Target, acyl-coenzyme A thioesterase THEM4: MENPFGFQVKPEIKNGGEFVYIECTPAEHLQGWANILHGGILSTLLDEAITYVGISTFNQPAVTAQLEVRFRNPAPTCVKLHVCAERIKVSKRLVEAKAAVTLGDGTLIATGTGKVMPVSESFAPKSP

Starting binder, a nanobody (VHH): QVQLVESGGGLVQAGGSLRLSCAASRSMDNIFVIGWYRQAPGKQRELVADITDSGNTYYADSVKGRFTIARDNAKNTAYLQMNSLKPEDTAVYYCNALMMSLGPRALWGQGTQVTVSS

The site lay on target strands carrying E12, K14, F19, Y21, H82, C84 and E86, and on loops carrying K80, G104 and D105. Binder F32, L98 and M100 covered its largely uncharged centre, while binder D50 and D53 formed salt bridges with target K80 and K14. Residues were numbered sequentially along each chain, without an antibody numbering scheme. All structures and outcomes came from a prediction model, and real binding may differ. Each mutant was compared with the baseline, the best design up to that point.

## Mutant 1: S54G

Binder S54, in CDR2, packed against target E12 and hydrogen-bonded to it through both side chain and backbone. With S54G, predicted affinity rose, and the mutant became the baseline. Only the backbone bond remained, and binder L98 shifted from target G104 toward C84. The serine side chain was apparently dispensable, and glycine may have let the loop turn more easily.

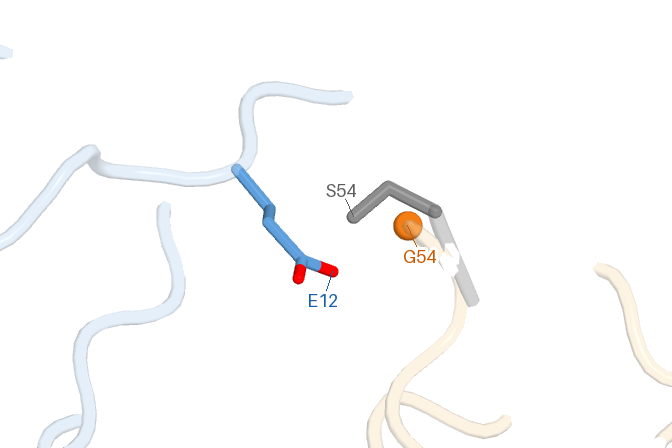
Binder S54G beside target E12, with the old side chain in gray, the new in orange and target residues in blue. Dashes in these pictures mark polar contacts in a single prediction; the discussion ignores those that don't recur across predictions.

## Mutant 2: G54T, L98M

G54T altered the glycine whose backbone bonded to target E12, and L98M the CDR3 leucine lying on target H82 and C84. Predicted affinity fell sharply, and the baseline stood. The model could not place this binder reliably. Branched threonine may have strained the turn, or flexible methionine may have fitted less snugly, but the two effects could not be separated.

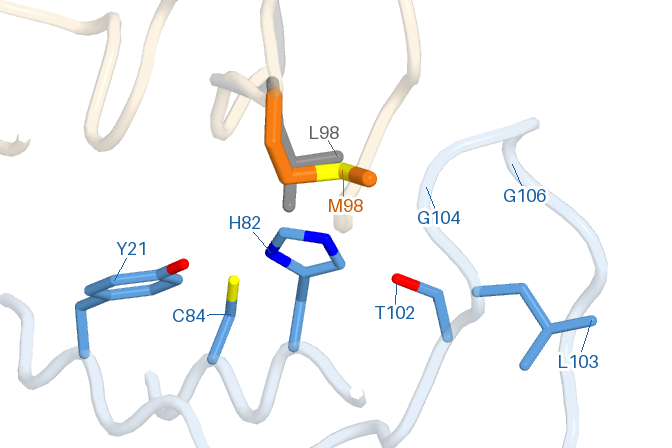
Binder L98M among target Y21, H82, C84 and T102.

## Mutant 3: F32W

Binder F32, in CDR1, rested on target K14, F19, Y21 and C84. F32W left predicted affinity about level and was not adopted. The tryptophan held only Y21 and C84, binder L98 and M100 lost C84, and M100 reached target K14. The larger ring seemed to redistribute the packing without adding to it.

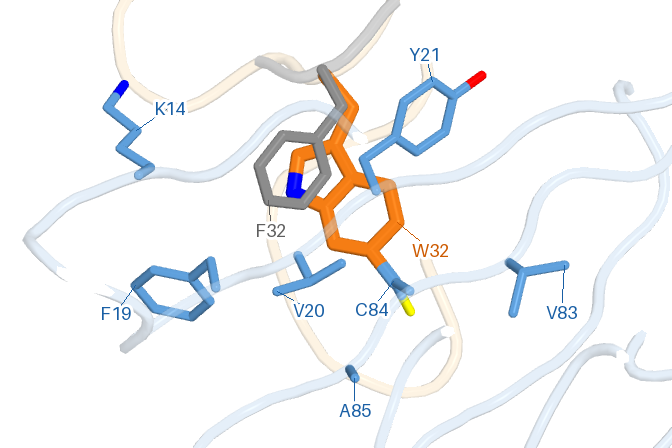
Binder F32W near target K14, F19, Y21 and C84.

## Mutant 4: S101G, P104G

Both replacements lay in CDR3, where binder S101 had no stable partner and P104 packed against target A100 and T102. The modelled interface improved, and both were carried forward. The glycines only grazed the target, but binder L98 gained Y21, and M100 traded C84 and A85 for K14. A more pliable loop may have let these side chains settle, although neither glycine was tested alone.

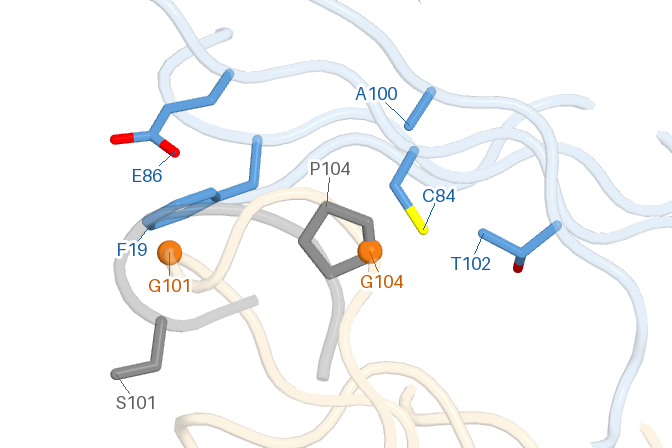
Binder S101G and P104G near target F19, C84, E86, A100 and T102.

## Mutant 5: F32L, L98D

F32L replaced the ring covering target F19, Y21 and C84, while L98D replaced the leucine against target Y21 and H82. A steep fall in predicted affinity followed, and the pair was dropped. No dependable pose emerged. Burying aspartate on a largely uncharged surface was probably costly, and the smaller residue at 32 may have compounded the loss.

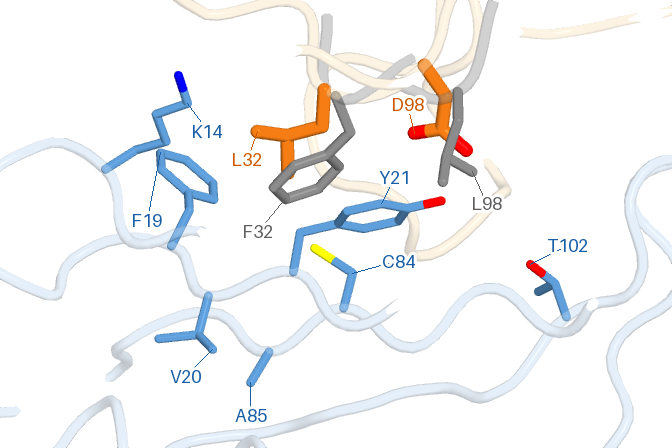
Binder F32L and L98D near target F19, Y21, C84 and T102.

## Mutant 6: F32W, L102S, A106I

Binder F32 still lay on target F19, Y21 and C84, L102 made no lasting contact, and A106 brushed target G106. With F32W, L102S and A106I together, predicted affinity rose, giving a new baseline. W32 now spread over target E12, I13, K14, F19, V20 and Y21. Binder I106 packed on target D105 and G106, and S102 lay lightly against E86. The broader packing plausibly helped, but F32W alone had been neutral, so any benefit from it probably depended on its companions or the earlier CDR3 glycines.

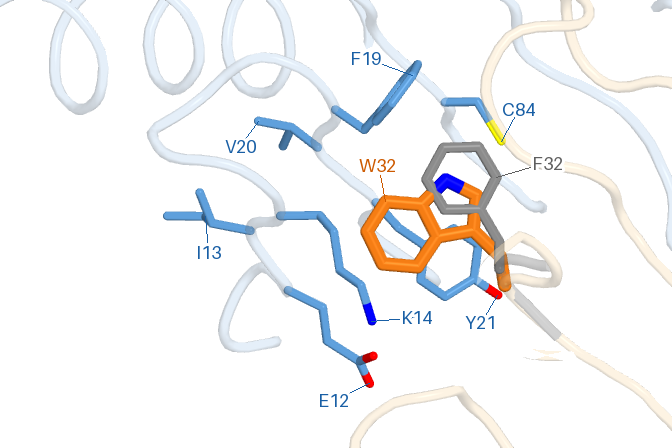
Binder F32W beside target E12, I13, K14, F19, V20 and Y21.

## Mutant 7: W32P

W32P replaced the binder tryptophan spanning target E12 to K14 and F19 to Y21. The modelled interface deteriorated badly, so W32 stayed. Proline made no sustained contact with the target. It offered little surface to cover these strands and may also have distorted the CDR1 backbone.

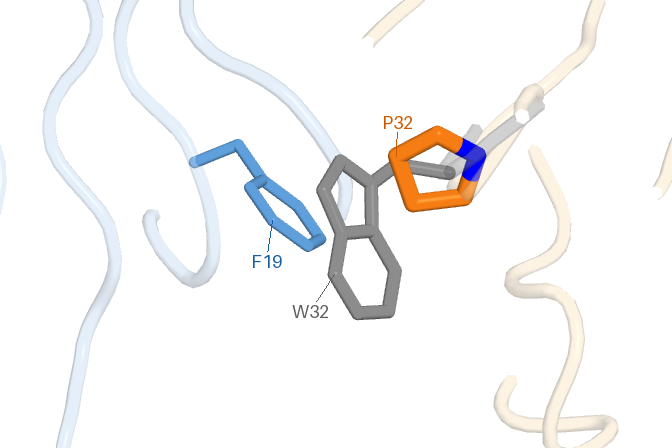
Binder W32P near target F19, with the old binder superposed on the new pose.

## Mutant 8: G54R, L98H, S102N

Before these replacements, binder G54 bonded to target E12 through its backbone, L98 packed on Y21, H82 and C84, and S102 skimmed E86. Predicted affinity fell, and none of the three was kept. R54 added packing on E12, and the N102 backbone bonded to E86. H98 retained H82 and bonded to the target G104 backbone, but gave up Y21 and C84. The new polar contacts may not have repaid that lost hydrophobic packing, though the cause was not isolated.

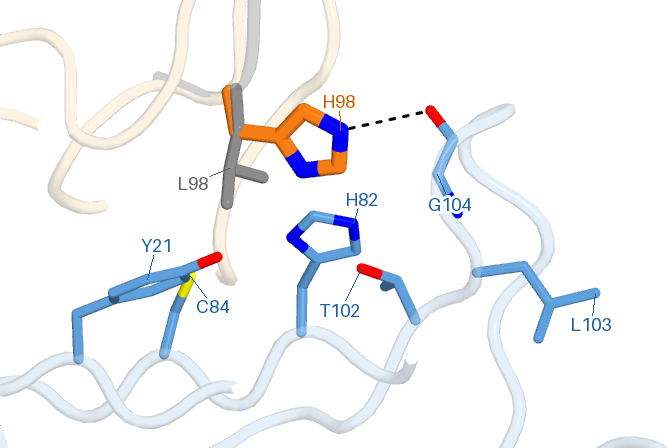
Binder L98H among target Y21, H82, C84 and G104.

## Mutant 9: Y58W, L98W

Tryptophan replaced both binder Y58, which lightly met target K80, and L98, which sat on Y21, H82 and C84. The result was a large fall in predicted affinity, leaving the baseline in place. The pose was too uncertain to assign contacts. Crowding at the central position 98 was a plausible cause, but Y58W could also have contributed.

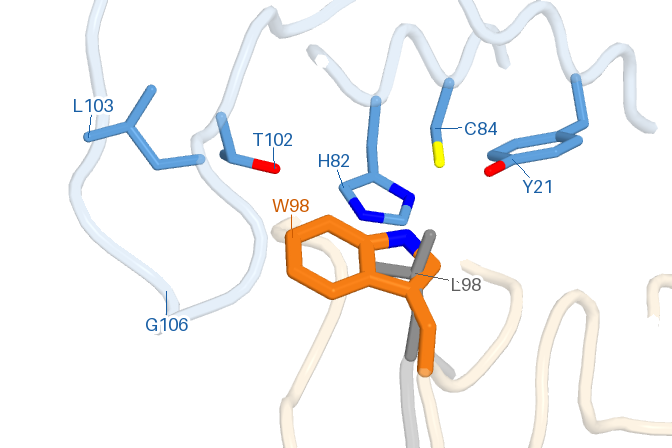
Binder L98W among target Y21, H82, C84 and T102.

## Mutant 10: Y58D, G103D

Binder Y58 had only marginal contact with target K80, as did G103 with E86, A100 and T102. Changing both to aspartate improved the modelled interface, and this mutant became the baseline. D58 formed a salt bridge with K80, whereas D103 merely brushed target A100 and L108. Binder S102 gained a side-chain hydrogen bond to E86 and packing on target K98, and W32 regained C84. Charge pairing and a reseated CDR3 were both credible explanations.

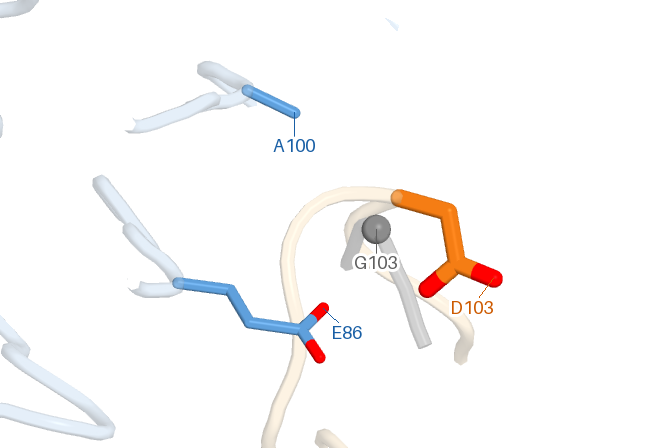
Binder G103D near target E86 and A100.

## Mutant 11: T52H, N56K, D58E

In CDR2, binder T52 hydrogen-bonded to target E12, N56 grazed it, and D58 paired with K80. T52H, N56K and D58E together lowered predicted affinity and were discarded. H52 kept the bond to E12, and K56 formed a salt bridge with target E23. E58 still paired with K80 but came close to the like-charged E23. Binder W32 lost C84, V33 lost H82, and Y37 lost its bond to target G104, suggesting that the larger side chains had nudged the binder off its central contacts.

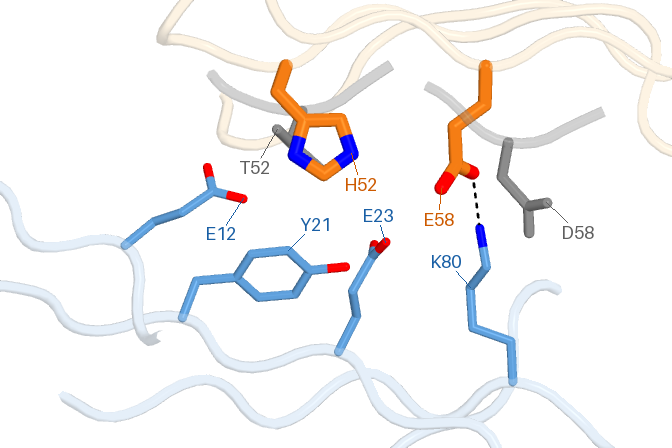
Binder T52H and D58E near target E12, Y21, E23 and K80.

## Mutant 12: S102K

Binder S102 bonded to target E86 through backbone and side chain, and packed on target K98. Predicted affinity fell markedly with S102K, and serine was retained. The lysine preserved the backbone bond and the packing, but lost the side-chain bond and formed no salt bridge with E86. Its positive charge beside K98 may also have been unfavourable, although the contact changes were modest for so large a fall.

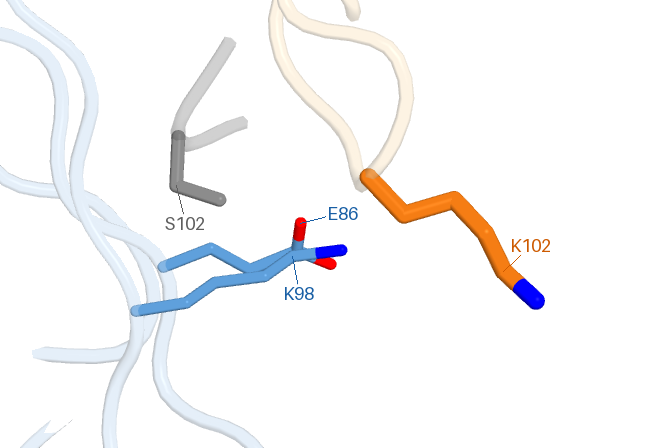
Binder S102K near target E86 and K98, with the old binder superposed on the new pose.

## Mutant 13: L98G

L98G removed the binder side chain lying across target Y21, H82 and C84. The modelled interface deteriorated severely, and the baseline was unchanged. Glycine held no stable contact, binder W32 lost target K14, and Y37 lost its bond to target G104. This single replacement suggested that leucine both filled a central space and steadied the surrounding contacts.

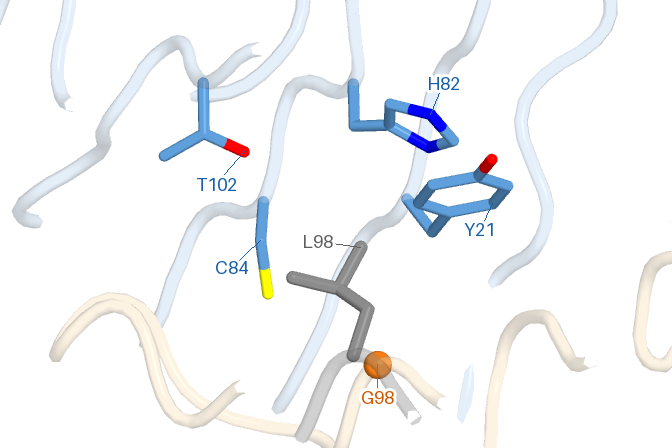
Binder L98G among target Y21, H82, C84 and T102.

## Mutant 14: V33Y, T52Y

Binder V33 packed on target Y21 and H82, and T52 hydrogen-bonded to E12. When both became tyrosine, predicted affinity fell steeply, and neither replacement was kept. The model found no convincing binding arrangement. One or both rings were probably too bulky for spaces previously occupied by small side chains.

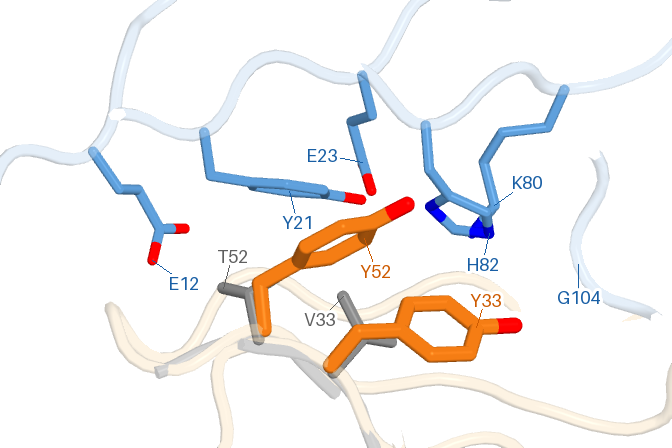
Binder V33Y and T52Y near target E12, Y21, E23 and H82, with the mutant superposed on the baseline pose.

## Mutant 15: D29N, N56D, L98W

D29N and N56D altered binder residues that only skimmed target K14 and E12, respectively, and L98W again replaced the leucine on Y21, H82 and C84. Predicted affinity dropped far below that of the baseline, which was retained. No reliable pose was obtained. L98W, shared with mutant 9, was the leading suspect, although removing an acid near K14 and adding one near E12 could also have hurt.

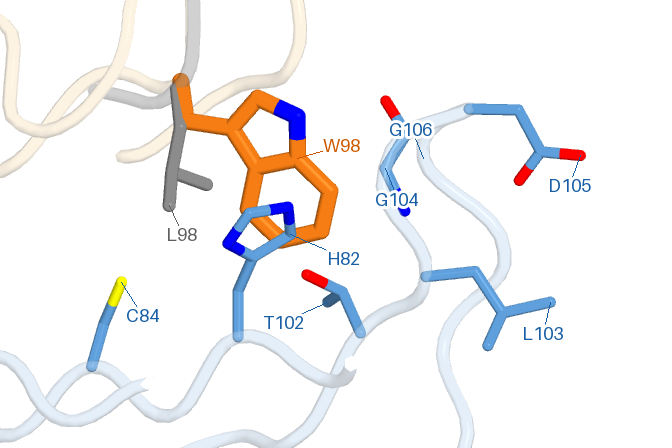
Binder L98W near target H82, C84, T102 and G104, with the mutant superposed on the baseline pose.

## Resulting design

Mutant 10 was the best overall: QVQLVESGGGLVQAGGSLRLSCAASRSMDNIWVIGWYRQAPGKQRELVADITDGGNTDYADSVKGRFTIARDNAKNTAYLQMNSLKPEDTAVYYCNALMMGSDGRILWGQGTQVTVSS

It carried F32W, S54G, Y58D, S101G, L102S, G103D, P104G and A106I. Its interface was modelled with confidence, and its predicted affinity was far above that of the starting binder.

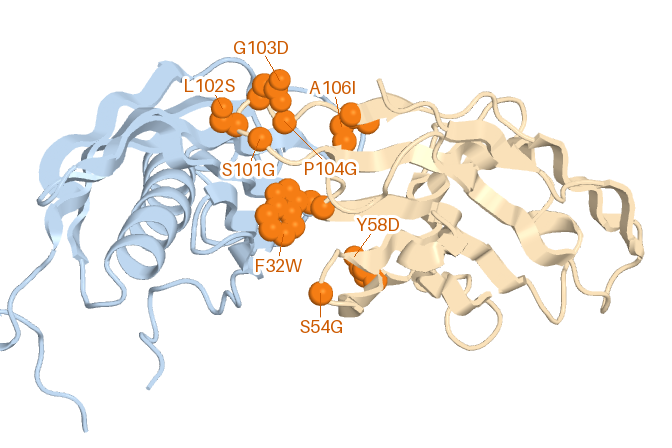
The final complex, with the target in pale blue, the binder in pale orange and side chains differing from the start as orange spheres.

The predictions favoured a hydrophobic centre, with a large aromatic at binder 32 over target F19 and Y21, and leucine at 98 on Y21, H82 and C84. Compact V33 and flexible M100 flanked these contacts. Every mutant that replaced L98 fared worse, although only glycine was tested alone.

Around that centre, the favoured design used small polar or acidic residues. Binder T52 and the G54 backbone bonded to target E12, S102 bonded to E86, D53 paired with K14, and D50 and D58 paired with K80. Binder Y37, N96, I106 and W108 held the target loop from G104 to G106, and the glycines at binder 101 and 104 were favoured as a pair. The predictions argued against proline at 32, glycine at 98 and lysine at 102. Less directly, they argued against charge or bulk at 98, and against enlarging 33 and 52 together.